A binder at this site on nitrogen regulatory protein P-II from Vallitalea has to satisfy mixed chemistry. Loops offer backbone groups for hydrogen bonding, while the surrounding surface interleaves aliphatic side chains with glutamates and an arginine. The binder here is a nanobody (VHH), and all its structures and binding outcomes come from computation rather than measurement.

Target sequence: MLNCKYILFIVINDVKKSKSVKKKLADLGISRYTVIDTFGLSAIEGCNAKISSKMFNYMNNPDNKKYNKTIFVALPTEEAAISVMDEIEIILDLNSDKTGKGIMFTVPIYKSHGIRI

Starting nanobody: EVQLLESGGGEVQPGGSLRLSCAASGFTVEDSFMSWYRQAPGKQREWVSIIVSDTFKIYAESVKGRFTISRDNAKNTLYLQMSSLRAEDTAVYYCARLKVKTIQDILNPEPLYWGQGTLVTVKP

Co-folded model of the target and the binder:
């Protein structure tokens, strides 16, 4: 039985870059991955947490650029995961002085029967 | 008809270098995901390297920094430059064309198109 060795997580804070990331993944020979809509605590604090109903409206507003997209992709080796991560880093500009553009990290898969979040 | 013909194997001392070639016919190397695999005596065939483009190449951890995959699209030929060779690199090396264009399946390569292999022996 073969198991995927690593999961690469790509958290894209600028959701407009999601298409560019997906195109790069295809160009790198990646055809299977999952995309989910996510948000972080800082997006809530940026919206002034004194209004609790703002959380519901924040998540349902298609123009709200504060939520992010999270892509995770299973890759067969650490080298494959690092190599893909380096290519996506260029697109997301994560090495610049600007913060909040997103994060990427890899997780080794100890055991799996599917993808775990 | 798809054909892959490996050459360049032989005996070498530890620390030595060899360059393997894989002449392809029946398809275009540039349009394909090309890989090297190897099979040591009594072991399962294992993945060594894949070239996706001239600027995107992935290596197994055991060979990273010592092996370089490349291609010459004009000659329709795949290469594996091996350096700092070790006894554990002794194997039959196979050129492969991946049937589908994905790096996610390189460790489970069925079905793939294979060459006949070329023997590399690193003296103990």
């Amino acid at each position: 039985m073969l198991n995927c060795k690593y999961i690469l997580f790509i958290v894209i804070n600028d959701v407009k870059k999601s298409k560019s990331v997906k195109k790069k993944l295809a160009d790198l020979g990646i055809s299977r991955y999952t995309v989910i809509d996510t948000f972080g605590l800082s997006a809530i604090e940026g919206c002034n947490a004194k209004i609790s109903s703002k959380m519901f409206n924040y998540m349902n507003n298609p123009d709200n650029k504060k939520y992010n997209k999270t892509i995770f992709v299973a890759l067969p080796t650490e080298e494959a995961a690092i190599s893909v991560m380096d290519e996506i880093e260029i697109i997301l500009d994560l090495n610049s002085d600007k913060t909040g553009k997103g994060i990427m990290f890899t997780v080794p898969i100890y055991k799996s029967h599917g993808i775990r979040i | 008809e798809v054909q892959l013909l490996e050459s360049g194997g032989g005996e070498v001392q530890p620390g030595g270098s060899l360059r393997l070639s894989c002449a392809a016919s029946g398809f275009t190397v540039e349009d394909s995901f090309m890989s090297w695999y190897r099979q040591a005596p009594g072991k399962q065939r294992e993945w060594v390297s894949i070239i996706v483009s001239d600027t995107f190449k992935i290596y197994a951890e055991s060979v990273k920094g010592r092996f370089t995959i490349s291609r010459d699209n004009a000659k329709n030929t795949l290469y594996l430059q091996m350096s700092s060779l070790r006894a554990e690199d002794t194997a039959v090396y196979y050129c492969a064309r991946l049937k589908v264009k994905t790096i996610q399946d390189i460790l489970n390569p069925e079905p793939l198109y294979w060459g006949q292999g070329t023997l590399v022996t690193v003296k103990p």

Residues are numbered sequentially along each chain, not by an antibody scheme. At the start, the binder's CDR3 lies along target Gly29 to Arg32 and Ala74 to Thr77. CDR2 covers target Leu28 and the helix carrying Glu79 and Ala80, with CDR1 and the framework adding further contacts.

The first step is T102L in CDR3, and the modelled interaction gets much weaker. Binder Thr102 hydrogen-bonds to the backbone of target Gly29, which a leucine side chain cannot do. The variant cannot be placed reliably on the target, so the lost hydroxyl is a likely cause rather than a demonstrated one.

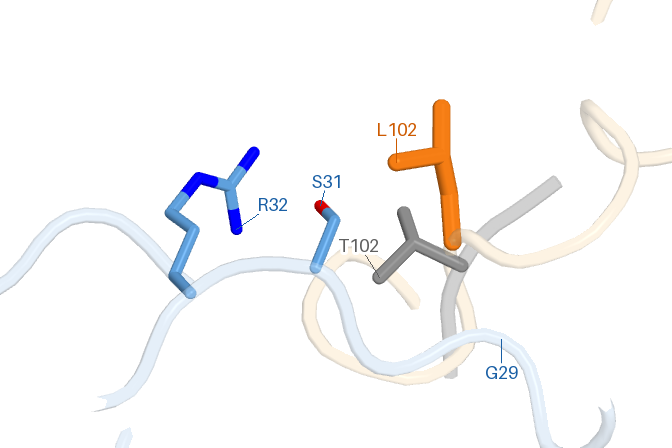
T102L beside target Gly29, Ser31 and Arg32, with the old side chain in gray, the new one in orange and target residues in blue. The close-ups each come from a single predicted structure, whose polar contacts are dashed; some don't hold up in repeat predictions, and the text doesn't count them.

Q104D, also in CDR3, is expected to hurt badly compared with the starting design. Binder Gln104 rests against target Ile30 and Arg32 and hydrogen-bonds to the backbone of Ser31, Arg32 and Ala74. No dependable complex emerges with aspartate. Being shorter, charged and without a side-chain donor, it probably cannot reproduce that network.

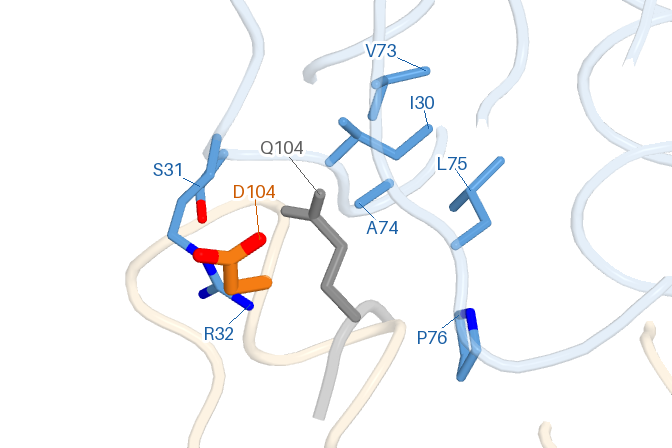
Q104D, superimposed on the earlier design's pose, with target Ile30 to Arg32 and Val73 to Pro76.

In CDR2, I58K makes the modelled interaction far weaker. Binder Ile58 sits against Glu79 and Ala80 of the target helix. Lysine might seem a natural partner for the glutamate, but the variant has no trustworthy placement. A flexible, charged chain may be a poor substitute for compact nonpolar contact.

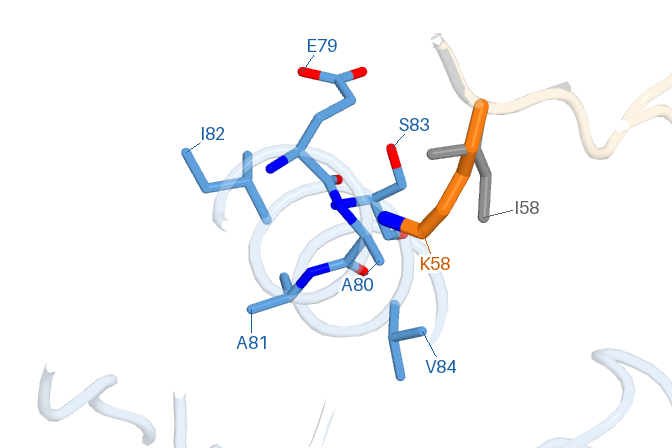
I58K, overlaid on the earlier design's pose, with target Glu79 to Val84.

With I58A at the same position, the modelled interaction again becomes much weaker, and the binding geometry is uncertain. Alanine adds no charge but removes most of the side chain that meets target Glu79 and Ala80. This suggests that the position needs nonpolar bulk, and that neutrality alone is not enough.

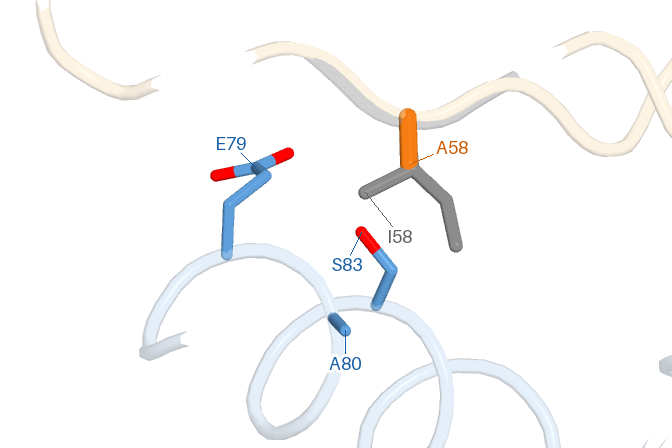
I58A, set on the earlier design's pose, with target Glu79, Ala80 and Ser83.

The next step, I58L, is expected to help, and it is carried forward as the best design so far. Leucine meets the same target residues as isoleucine, Glu79 and Ala80. Nearby, binder Tyr59 gains a backbone hydrogen bond to target Glu79, and binder Glu61 no longer sits close to that like charge. Moving the branch point while keeping the volume may let this stretch settle more comfortably against the helix.

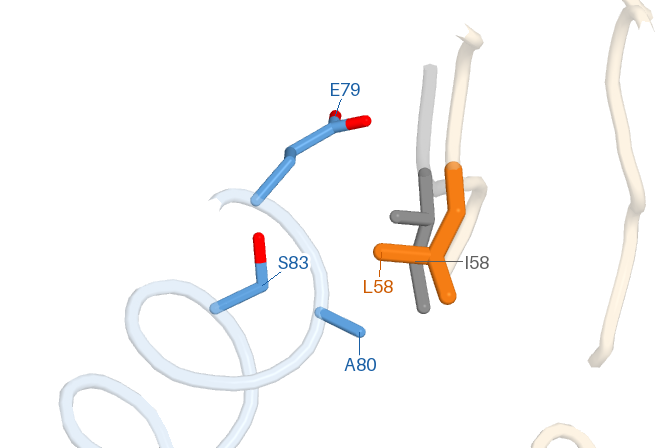
I58L with target Glu79, Ala80 and Ser83.

On the Leu58 design, K101G in CDR3 weakens the modelled interaction. Binder Lys101 only grazes target Gly29, and glycine makes similarly marginal contact with Gly29, Ser31 and Arg32. The neighbours change more: binder Thr102 now bonds to the Gly29 backbone through its own backbone instead of its side chain, and Ile103 loses its backbone bond to that residue. Glycine's flexibility probably lets the loop slip out of register.

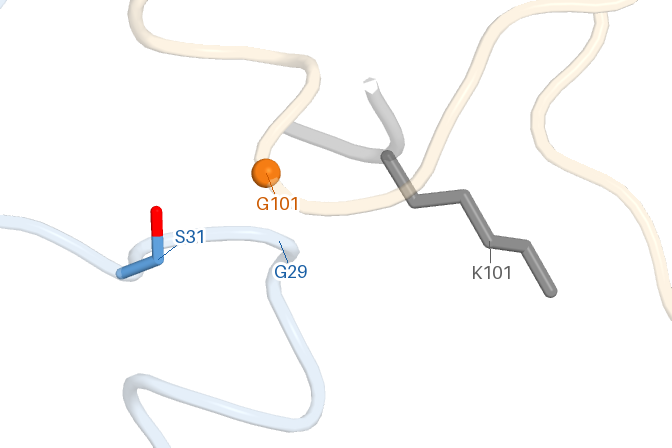
K101G near target Gly29 and Ser31.

P111K, further along CDR3, makes the modelled interaction stronger and joins I58L in the best design so far. Neither proline nor lysine touches the target consistently. Elsewhere, framework Trp47 regains the contact with target Thr77 seen at the start, while binder Asn108 gives up a hydrogen bond that the preceding design makes to the backbone of target Ile117. An indirect effect on loop shape is possible, but the contacts do not clearly explain the gain.

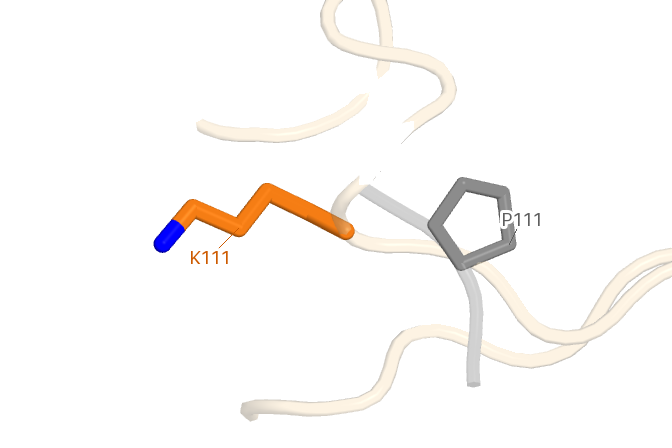
P111K, with the old binder overlaid on the new pose and no target residue near enough to draw.

Against this double mutant, Q104L is expected to hurt severely. Leucine keeps contact with target Ile30 and reaches Ile117, but loses glutamine's hydrogen bonds to the target backbone. Binder Phe33 shifts from target Gly29 to Leu28, and binder Thr102 comes to rest on Gly29. Binder Val52 also leaves Leu28, and Ile103 loses its bond to Gly29. Nonpolar contact apparently cannot replace the polar anchoring that keeps these residues aligned.

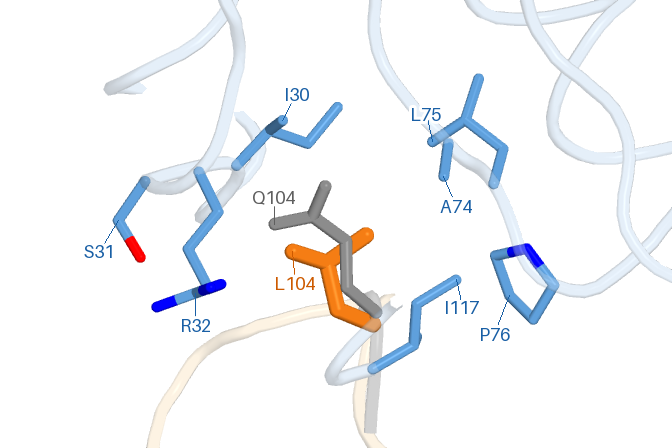
Q104L among target Ile30 to Arg32, Ala74 to Pro76 and Ile117.

The CDR2 mutation V52L leaves the modelled interaction much weaker. Binder Val52 nestles against target Leu28, whereas leucine, although larger, only brushes it. The short, beta-branched shape of valine seems to fit this spot in a way that a longer side chain does not.

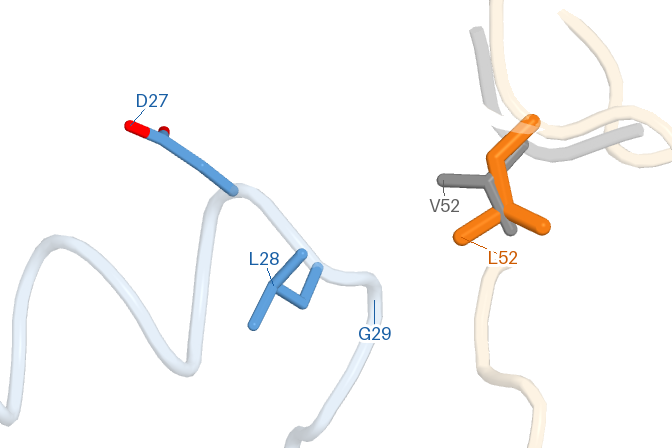
V52L beside target Asp27, Leu28 and Gly29.

Back in CDR3, Q104S is expected to hurt greatly, and no reliable arrangement of the complex is found. Serine can form hydrogen bonds but is probably too short to bridge the target backbone at Ser31, Arg32 and Ala74. Together with aspartate and leucine, it suggests that both glutamine's reach and its amide matter.

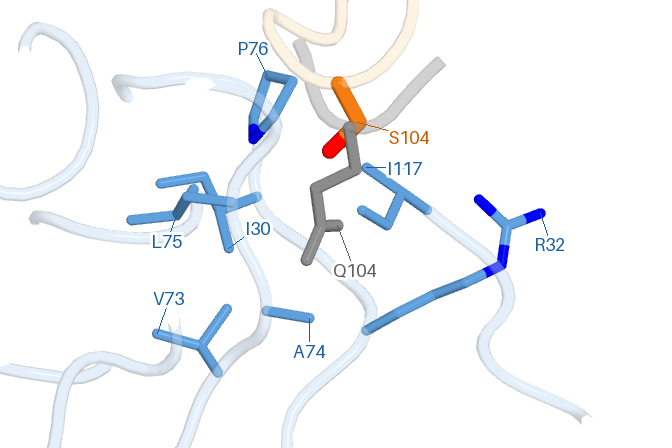
Q104S, placed on the earlier design's pose, with target Ile30, Arg32, Val73 to Pro76 and Ile117.

At the neighbouring position, the modelled interaction gets weaker with D105Y. Binder Asp105 forms a salt bridge with target Arg32. Tyrosine hydrogen-bonds to that arginine and lies against it, but the charge pairing is gone, and binder Gln104 loses its contact with target Ile30. The ring's added surface appears not to make up for these losses.

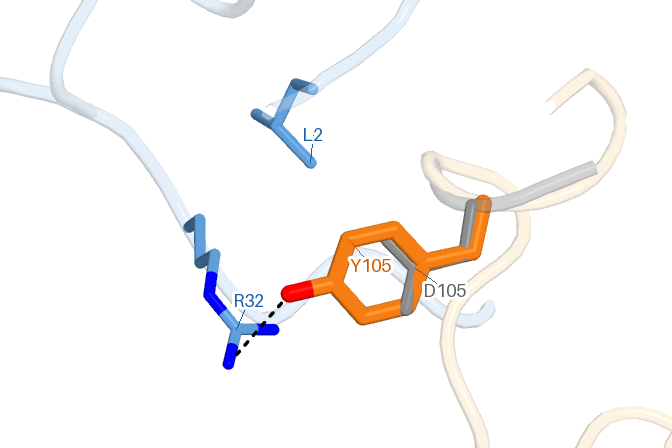
D105Y with target Leu2 and Arg32.

L107R in CDR3 is expected to hurt. In the best design so far, binder Leu107 lies against target Asn3, Lys5 and Pro76. Arginine stays on Pro76 and hydrogen-bonds to its backbone and to Asn3, but the Lys5 contact goes, and binder Ile103 comes away from target Leu75. The new polar bonds may not repay the cost of desolvating arginine and loosening the nonpolar packing.

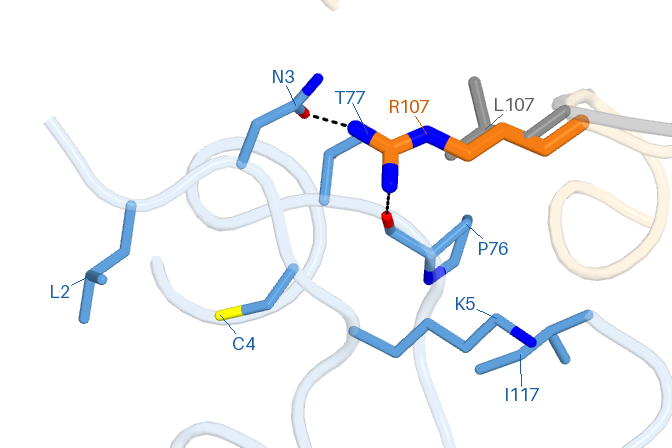
L107R with target Leu2 to Lys5, Pro76, Thr77 and Ile117.

L107F puts an aromatic ring in the same place and gives a weaker modelled interaction. Phenylalanine touches target Asn3, Pro76 and Thr77, but again the Lys5 contact is lost and binder Ile103 parts from target Leu75. Since charged and nonpolar replacements share these losses, the likely issue is size or shape, with larger side chains displacing the loop.

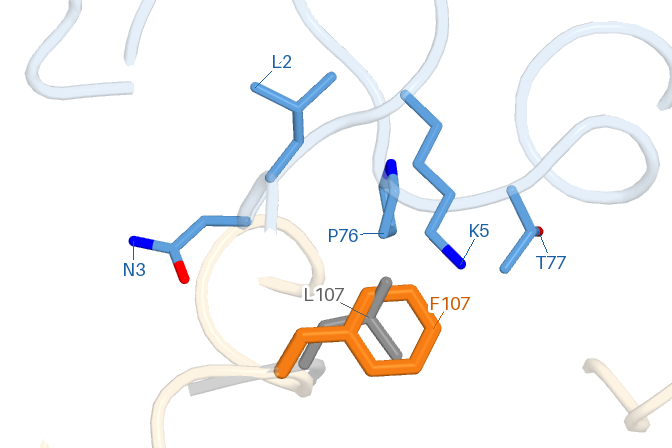
L107F with target Leu2, Asn3, Lys5, Pro76 and Thr77.

With L58M in CDR2, the modelled interaction gets far weaker. Methionine retains the contacts with target Glu79 and Ala80 and extends to Ser83, while binder Glu61 is once more close to the negative charge of Glu79. Repulsion may contribute, as may the cost of ordering a flexible, unbranched chain, but the contacts alone do not account for so large a drop.

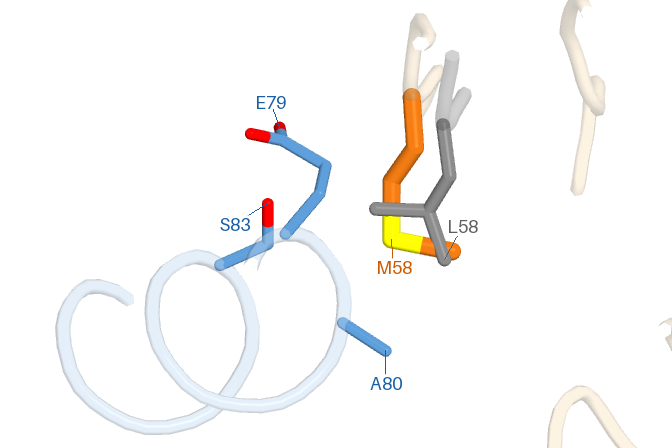
L58M against target Glu79, Ala80 and Ser83.

L58V leaves the modelled interaction about the same, and leucine stays. Valine touches target Glu79 but not Ala80. Binder Lys64 loses its salt bridge to Glu79, and binder Val52 loses contact with target Leu28. In exchange, binder Leu107 reaches target Thr77, and binder Glu61 makes a backbone hydrogen bond to Glu79, although their charges come close. These changes seem to cancel. The close approach of the glutamates is therefore unlikely to be the whole explanation for methionine's result.

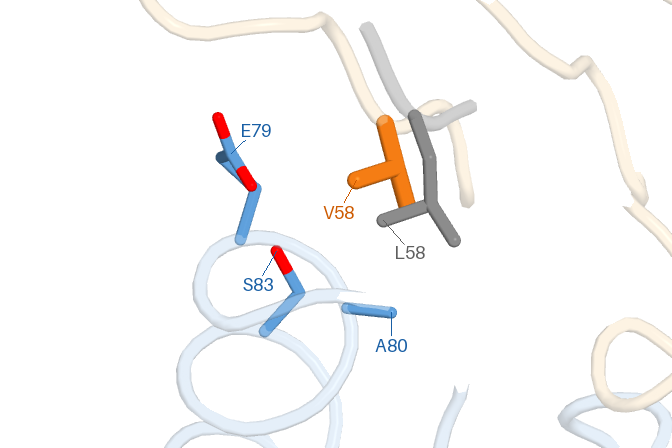
L58V against target Glu79, Ala80 and Ser83.

The CDR3 mutation I103W is expected to hurt a great deal. Binder Ile103 tucks against target Ile30 and Leu75 while its backbone hydrogen-bonds to that of Gly29. The tryptophan variant cannot be positioned with confidence. Its indole is plausibly too large for this space, and making room for it could disturb the backbone pairing too.

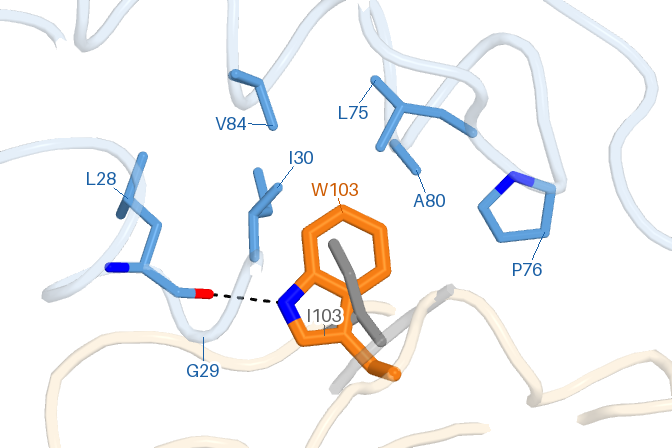
I103W, superimposed on the earlier design's pose, with target Leu28 to Ile30, Leu75, Pro76, Ala80 and Val84.

One residue earlier, T102F makes the modelled interaction much weaker. Phenylalanine leans on target Ser31 and Arg32, but threonine's hydrogen bond to the Gly29 backbone disappears, and binder Ile103 loses contact with target Leu75. As with leucine at this position, a larger hydrophobic group seems unable to stand in for a well-placed hydroxyl.

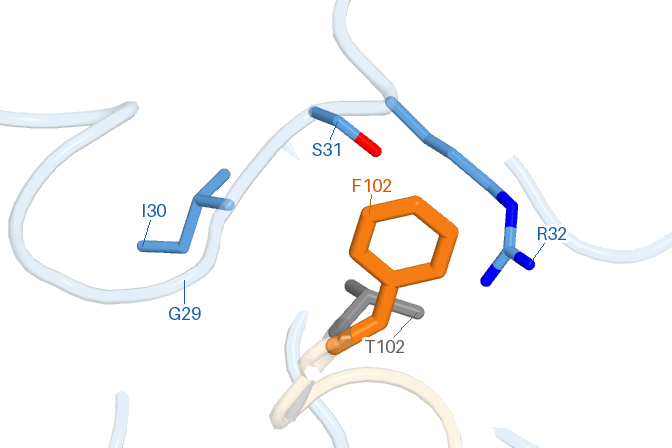
T102F beside target Gly29 to Arg32.

The best design overall carries I58L and P111K. Its modelled interaction is much stronger than that of the starting nanobody, and its interface is predicted with confidence.

Final nanobody: EVQLLESGGGEVQPGGSLRLSCAASGFTVEDSFMSWYRQAPGKQREWVSIIVSDTFKLYAESVKGRFTISRDNAKNTLYLQMSSLRAEDTAVYYCARLKVKTIQDILNPEKLYWGQGTLVTVKP

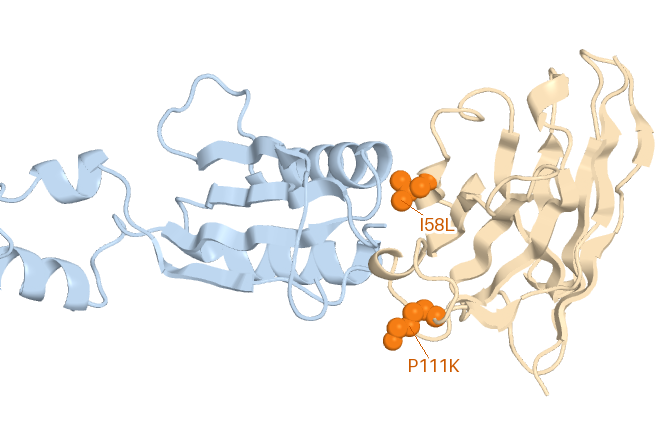
The whole final complex, with the target in pale blue, the binder in pale orange and the side chains changed by I58L and P111K as orange spheres.

The predictions favor a binder whose CDR3 hydrogen-bonds to this target's backbone. That means a small hydroxyl side chain at binder position 102 for target Gly29, and glutamine's long amide at 104 for target Ser31, Arg32 and Ala74. Around these, they favor isoleucine at 103 against target Ile30 and Leu75, a negative charge at 105 for target Arg32, and leucine at 107 against target Asn3, Lys5 and Pro76. Away from direct contact, lysine is preferred to proline at 111, for reasons that remain unclear.

In CDR2, the predictions favor branched aliphatic side chains of the right size: valine at 52 against target Leu28, and leucine at 58 against the target helix, where valine does about as well. In the best design, target Glu79 is also held by the backbone of binder Tyr59 and the charge of Lys64. The predictions argue against glycine at 101, against lysine, alanine or methionine at 58, and against the larger side chains tried at 52, 103 and 107. They also disfavor trading the polar groups at 102, 104 and 105 for more hydrophobic surface.